Interviewer: The target is a putative acyl-CoA N-acyltransferase from Gammaproteobacteria.

Its sequence is: MQVSLKPMNEEKFREYLNLAIPTYTKNNIESGRWDENGSLEKSKKEYDHLLPEGLESKNNYLFNVIEHNNNNNVGYIWVKVDSKSAFIYDIGIFEDYRRKGYAKSALNLIEGVVAKLGVTSIGLHVFHQNSGAQDLYNNLGYQVVSHNMCKVIST

The starting minibinder is: MEEIVLRLADPEGAREAFLAVYRLARARGFDIVVYLNPLDEDDDRYEIEVDIRDGDRSYIIRLRLEDDN

Here is the predicted structure of the unmutated complex.
């Protein structure tokens, strides 16, 4: 067992949001889904909708990923669990800990947890430009179920 | 250190137990970590282990389905 999951407290949740909201905004701009104008406010609004009670939001679990050897916080994972399905809204490994297998370990761990809770399918979204994450998910048995596509037709 | 093994009849019971522990830890500020442990080296059966630290006191809750025996 290389990693464990530790529920975020309010301090860690605030730190997570300070990282995640700008990152999500940047990814949406880079992918072409959003223009830059007003995008940060749009991202904040989306997070408020998804987590209306923050850490207390029903069926949402937010964890830090803790590595075993030194108990370092190496990343985070946010999963929503309904009765038979789960959805990973976010997973990340902090830059200094990447390429060490921690993301794979965290995914294996969360899949095992939710399976014990009765979940039979787990999904996620990955941005087109994130080929490294796509490779990881393919190697773990995730399959593409659909594509969201867009085209800028005028300016 | 104290240890409690919960043997639950079905996954719905396991979900309720896990959620209760998760919510309690958050409400009381307990330091918890979650692991998976294999129950048999030659079998796919496993448990959810929740380690709880409240100051100097430590507790382990092990969540198992009845057919994990």
């Amino acid at each position: 067992m290389q990693v464990s999951l530790k529920p975020m407290n309010e301090e860690k949740f605030r730190e997570y949001l300070n990282l995640a909201i700008p990152t999500y905004t940047k990814n949406n701009i880079e992918s072409g889904r959003w223009d830059e104008n007003g995008s940060l406010e749009k991202s904040k609004k989306e997070y408020d909708h998804l987590l209306p009670e923050g850490l207390e939001s029903k069926n949402n679990y937010l964890f830090n990923v803790i590595e075993h050897n030194n108990n370092n916080n190496v990343g985070y994972i946010w999963v929503k669990v309904d009765s038979k399905s789960a959805f990973i809204y976010d997973i990340g490994i902090f830059e200094d800990y990447r390429r060490k297998g921690y993301a794979k370990s965290a995914l294996n761990l969360i899949e095992g947890v939710v399976a014990k809770l009765g979940v039979t399918s787990i999904g996620l979204h990955v941005f087109h430009q994130n080929s490294g994450a796509q490779d990881l998910y393919n190697n773990l048995g995730y399959q593409v179920v659909s594509h969201n596509m867009c085209k800028v037709i005028s300016t | 250190m104290e240890e409690i093994v919960l043997r639950l009849a079905d996954p719905e019971g396991a979900r309720e137990a896990f959620l209760a522990v998760y919510r309690l830890a958050r409400a009381r500020g307990f330091d918890i970590v979650v692991y998976l442990n294999p129950l048999d080296e030659d079998d796919d059966r496993y448990e959810i282990e929740v380690d709880i630290r409240d100051g100097d006191r430590s507790y382990i809750i092990r969540l198992r389905l009845e057919d994990d025996n």

Designer: All structures here are modeled, and every effect on binding is predicted rather than measured.

Interviewer: The first step puts F18S and R26G into the binder's first helix. What happens?

Designer: The variant is predicted to bind much worse. In the parent sequence, Phe18 rests on the target's Tyr61, Val113 and Leu117, while Arg26 lies against Leu55 and forms a salt bridge with Glu56. Serine and glycine are probably too small to replace them, though the variant has no reliable bound structure to inspect.

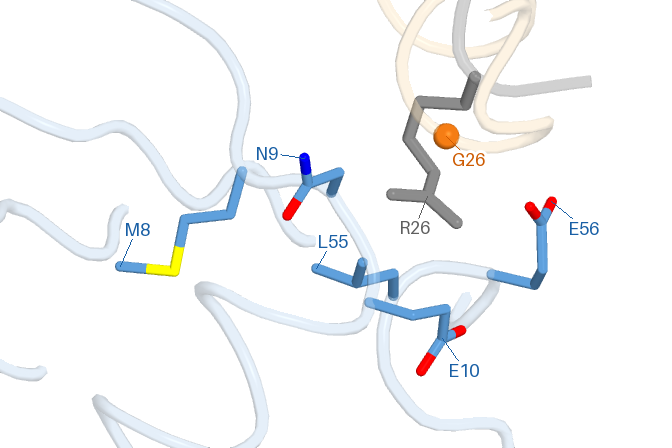
R26G near target Leu55 and Glu56, with the old side chain in gray, the new residue in orange and target residues in blue. Throughout, dashed lines are the polar contacts of just the one model drawn; a bond that most other predictions lack is treated as absent in the text.

Interviewer: What about F18D, with N37G in the second strand?

Designer: That pair is expected to reduce affinity sharply, and its position on the target is uncertain. Asn37 has no lasting target contact to lose, so I suspect the cost of bringing a charged aspartate to Phe18's hydrophobic patch. Glycine could also loosen the strand.

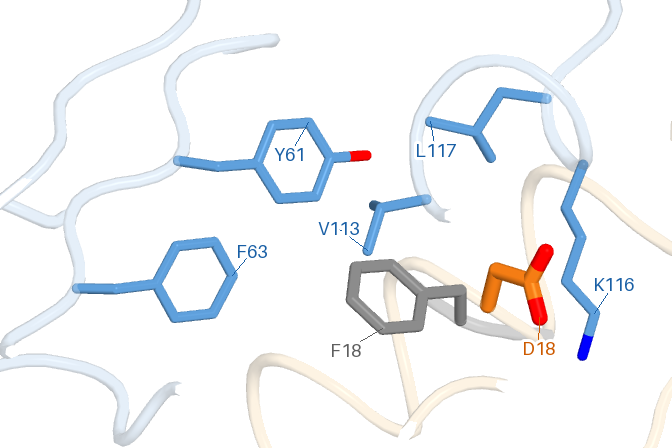
F18D among target Tyr61, Phe63, Val113 and Leu117.

Interviewer: How do A14Q in the helix and D68P in the tail fare?

Designer: They are predicted to bind far worse. Ala14 only grazes the target's Lys116 and Leu117, whereas Asp68 forms a salt bridge with Lys116. Proline removes that charge, and polar glutamine may fit poorly, but no dependable complex emerges to confirm either idea.

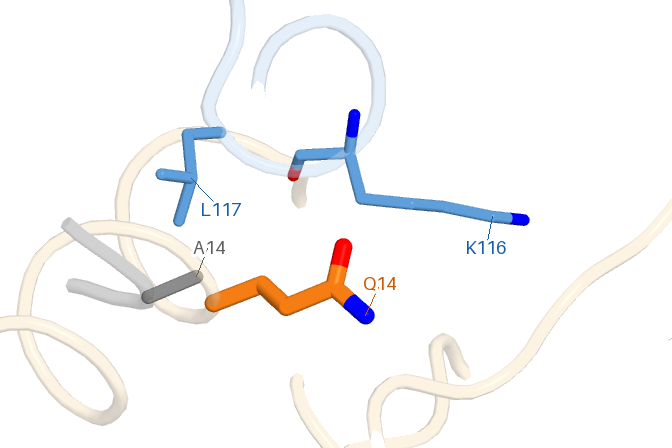
A14Q beside target Lys116 and Leu117.

Interviewer: And R26N together with D68G?

Designer: Expected affinity falls steeply, with no clear binding arrangement. Neutral replacements cannot keep the salt bridges from Arg26 to target Glu56 and from Asp68 to target Lys116. They may offer little in return, though their effects cannot be separated.

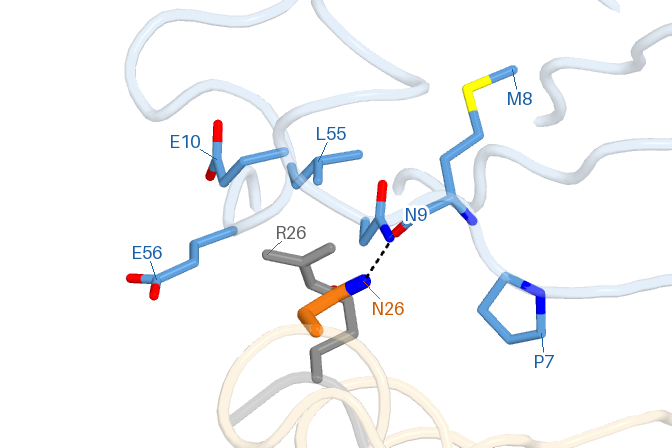
R26N near target Pro7, Leu55 and Glu56.

Interviewer: The next step combines A14I and R26I. What comes of it?

Designer: It is expected to enhance affinity greatly, and this becomes the parent sequence. Ile14 presses against target Lys116, which alanine hardly reaches. Ile26 gives up the salt bridge but sits against target Leu55 and Glu56. Elsewhere, binder Phe18 gains contact with Phe63, binder Ala25 meets Pro7, and binder Arg15 trades a hydrogen bond to Asn59 for one to the Ser83 backbone.

Lysine and glutamate have hydrocarbon stems beneath their charges, so nonpolar packing there plausibly helps. Neither isoleucine can take the credit alone.

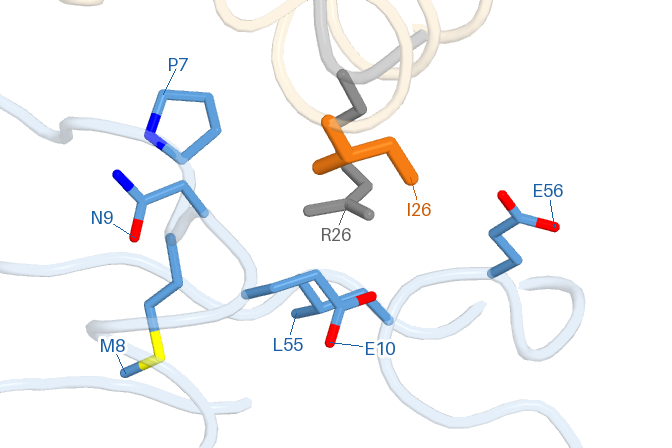
R26I near target Pro7, Leu55 and Glu56.

Interviewer: From that parent sequence, what do the helix mutations A25Y and I26S do?

Designer: The result is predicted to bind worse. Ala25 touches target Pro7 and Ile26 covers Leu55 and Glu56, but neither replacement keeps a consistent contact. Binder Arg15 also loses its bond to Ser83. Serine may be too short and polar, and tyrosine too large for alanine's niche.

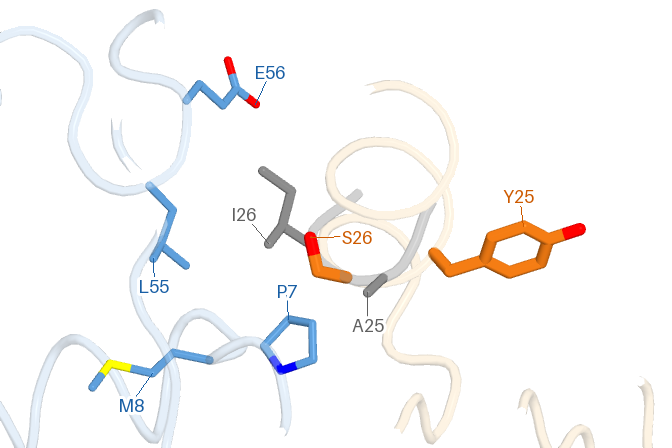
I26S and A25Y with target Pro7, Met8, Leu55 and Glu56.

Interviewer: What about R15W in the helix and D31N in the second strand?

Designer: They are expected to reduce affinity substantially. Arg15 hydrogen-bonds to the target backbone at Asp82, Ser83 and Leu117, and Asp31 pairs with the charge of target Lys6. Tryptophan cannot match arginine's spread of donors, and asparagine is neutral. Either loss could matter, but the new complex is too uncertain to say.

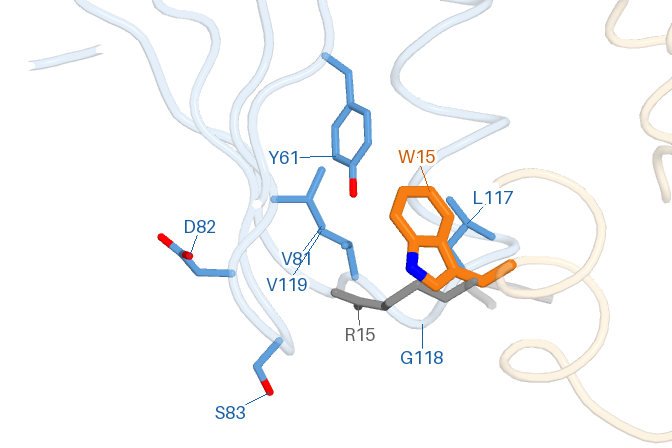
R15W near target Asp82, Ser83 and Leu117.

Interviewer: Suppose the helix takes Y22F and the fourth strand takes L65D.

Designer: Predicted binding is much worse. Phe22 keeps the ring contacts with target Pro7, Tyr61 and Phe63 but lacks the hydroxyl that bonds to the Leu62 backbone. Leu65 leans on target Lys116, whereas Asp65 scarcely reaches it despite the opposite charge. Binder Phe18 also loses Phe63 and Val113, suggesting that the disturbance spreads.

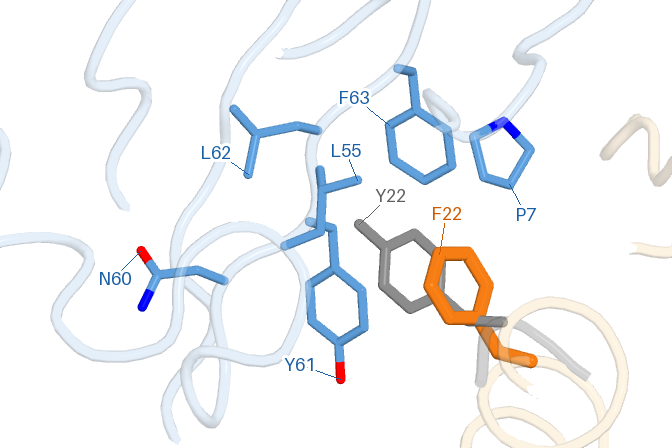
Y22F with target Pro7, Tyr61, Leu62 and Phe63.

Interviewer: How does F18I do alongside V34M in the second strand?

Designer: This design is predicted to bind far worse. Met34 retains valine's backbone hydrogen bond with target Leu5 and adds contact with Phe63. Ile18, however, only brushes Leu117, leaving the rest of phenylalanine's patch, and binder Tyr46 loses its hold on Gly112. The added methionine contact apparently cannot offset those losses.

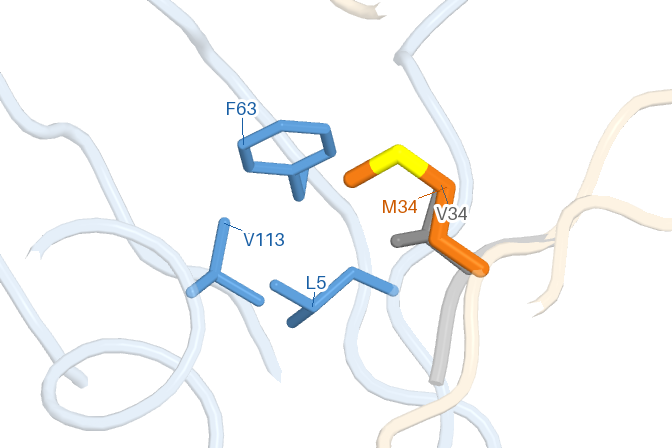
V34M near target Leu5, Phe63 and Val113.

Interviewer: And if I14F accompanies Y22F?

Designer: That should reduce predicted affinity greatly, and the binder has no convincing placement. Position 22 again lacks the hydroxyl for target Leu62, while a rigid ring at 14 may crowd the spot where isoleucine meets target Lys116. Both Y22F variants fare badly, but each carries another mutation.

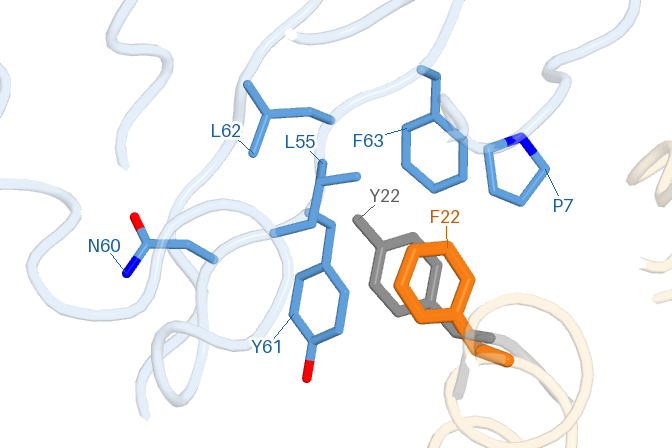
Y22F beside target Tyr61, Leu62 and Phe63.

Interviewer: What follows from F18Y and D31L?

Designer: Much worse binding is predicted, without a trustworthy structure. Tyrosine adds a hydroxyl where Phe18 nestles among target Tyr61, Phe63, Val113 and Leu117, perhaps with no room or partner for it. Leucine also forfeits Asp31's salt bridge to target Lys6.

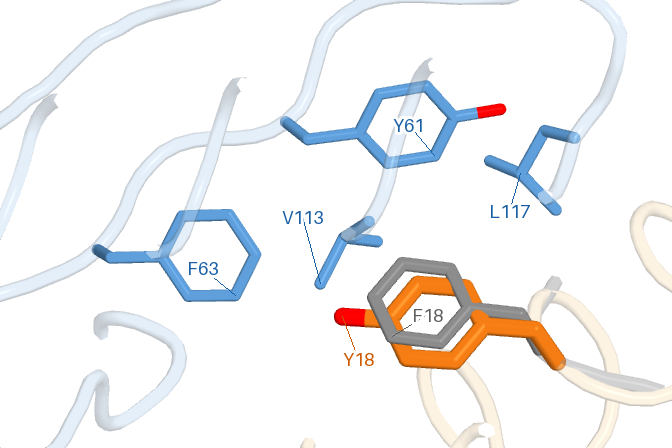
F18Y among target Tyr61, Phe63, Val113 and Leu117.

Interviewer: This step has Y46E in the third strand and L63M in the fourth. How does it compare?

Designer: It is expected to reduce affinity. Tyr46 lies against target Gly112 and Lys116 and hydrogen-bonds to the Gly112 backbone. Glu46 keeps only the bond from its own backbone to Lys116. Met63 loses leucine's faint touch on that lysine, and binder Ile48 and Leu65 lose contact with Val113 and Lys116, respectively. The sheet seems to sit less snugly on the target helix.

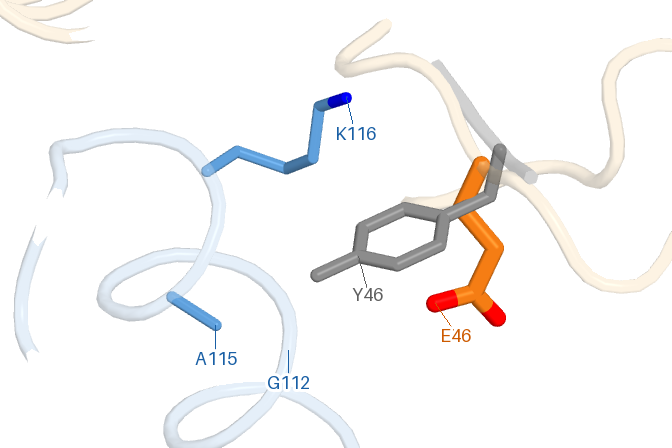
Y46E beside target Gly112, Ala115 and Lys116.

Interviewer: What about L19D in the helix with L36R in the second strand?

Designer: The pair is predicted to bind much worse. Asp19 still touches target Tyr61, as leucine does, and adds a hydrogen bond to it. Arg36, though, abandons Leu36's seat on target Leu109, Gly112 and Val113, a nonpolar surface that probably suits a long, charged side chain poorly. New bonds elsewhere, including binder Arg23 to the Leu55 and Ser57 backbone, do not compensate.

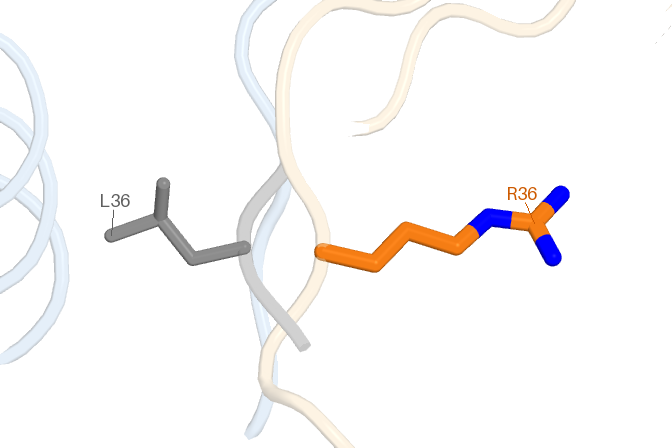
L36R, with the old binder overlaid on the new pose and no target residue near enough to draw.

Interviewer: How about two alanines in the strands, I32A and Y46A?

Designer: Predicted affinity is essentially unchanged, so the parent sequence stays. Ala32 still meets target Pro7, as isoleucine does. Ala46 keeps the backbone bond to target Lys116 but loses tyrosine's side-chain contacts. Binder Leu39 picks up Gln2, while binder Ile14 and Ala25 lose their packing. The contacts do not readily explain the tie, but neither large side chain appears essential here.

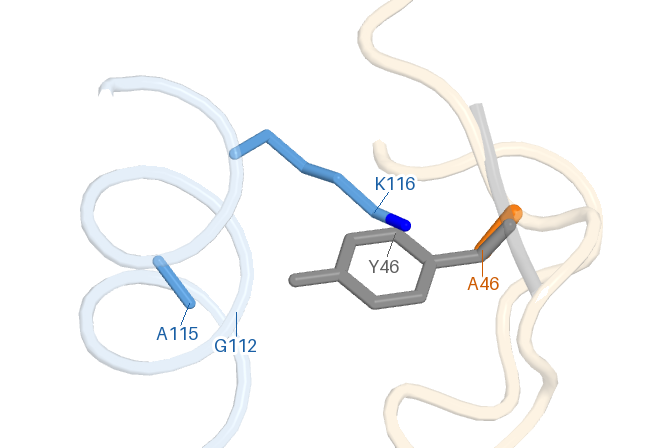
Y46A beside target Gly112, Ala115 and Lys116.

Interviewer: And Y46N with L63E?

Designer: Those are expected to reduce affinity severely, leaving no well-defined complex. Since a variant with alanine at 46 holds up, losing tyrosine's contacts with target Gly112 and Lys116 seems an insufficient explanation. Asparagine may be costly to bury there, or glutamate may unsettle the binder's fold, as Leu63 makes only glancing contact with the target.

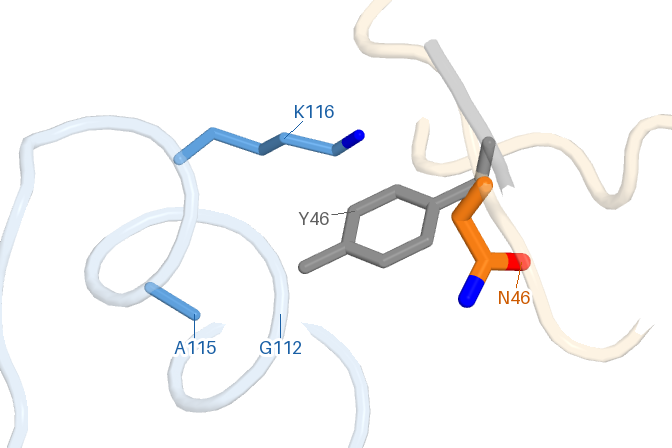
Y46N beside target Gly112, Ala115 and Lys116.

Interviewer: What happens with L19A in the helix and Y35T in the second strand?

Designer: This variant is predicted to bind better and becomes the parent sequence. Leu19 rests on target Tyr61, which Ala19 only skims. Tyr35 lies against target Ser4, whereas Thr35 lightly touches Val3, Ser4 and Leu109. Binder Arg15 loses its bond to Asp82, and binder Ile26 its contact with Glu56, so the contacts do not account for the gain. Threonine favors strands and might steady the one that pairs with the target, but that is conjecture.

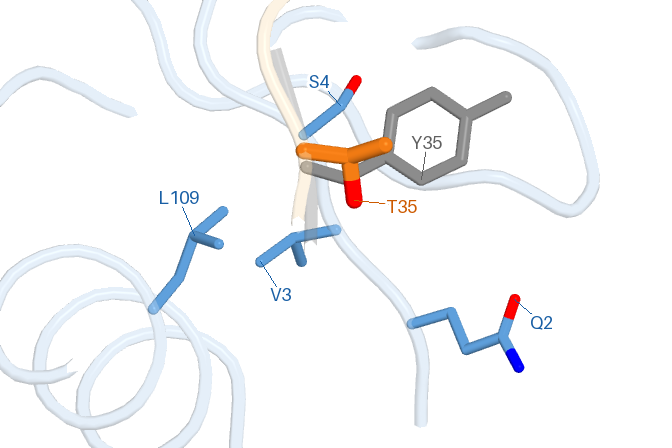
Y35T near target Gln2, Val3, Ser4 and Leu109.

Interviewer: Which design comes out best overall?

Designer: The one carrying A14I, L19A, R26I and Y35T, which is predicted to bind far better than the start, with a confidently modeled interface.

Its sequence is: MEEIVLRLADPEGIREAFAAVYRLAIARGFDIVVTLNPLDEDDDRYEIEVDIRDGDRSYIIRLRLEDDN

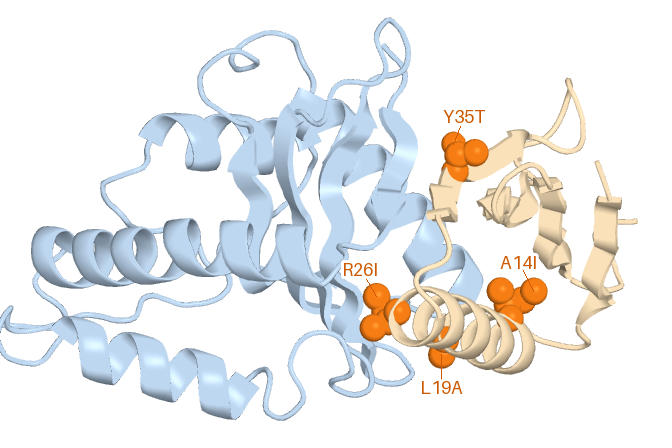
The whole final complex, with the target in pale blue, the binder in pale orange and the side chains changed by A14I, L19A, R26I and Y35T as orange spheres.

Interviewer: So what does this target want from a binder?

Designer: The predictions favor a hydrophobic center, with binder Phe18 on target Tyr61, Phe63, Val113 and Leu117, and binder Leu36 on Leu109, Gly112 and Val113. Binder Tyr22 adds both a ring and a hydroxyl for the Leu62 backbone, while the backbone of binder Val34 pairs with Leu5.

Around that center, they favor isoleucines at binder positions 14 and 26, arginine at 15, and leucine at 65 against target Lys116. The best design also keeps aspartates at 31 and 68, opposite target Lys6 and Lys116. Smaller residues are favored as a pair at 19 and 35, and alanines are tolerated at 32 and 46.

They argue against replacing Phe18, removing Tyr22's hydroxyl, putting charge at 36 or 65, using glycine or small polar residues at 26, and placing glutamate or asparagine at 46. Every step changes two residues, so each preference at a single position remains an inference.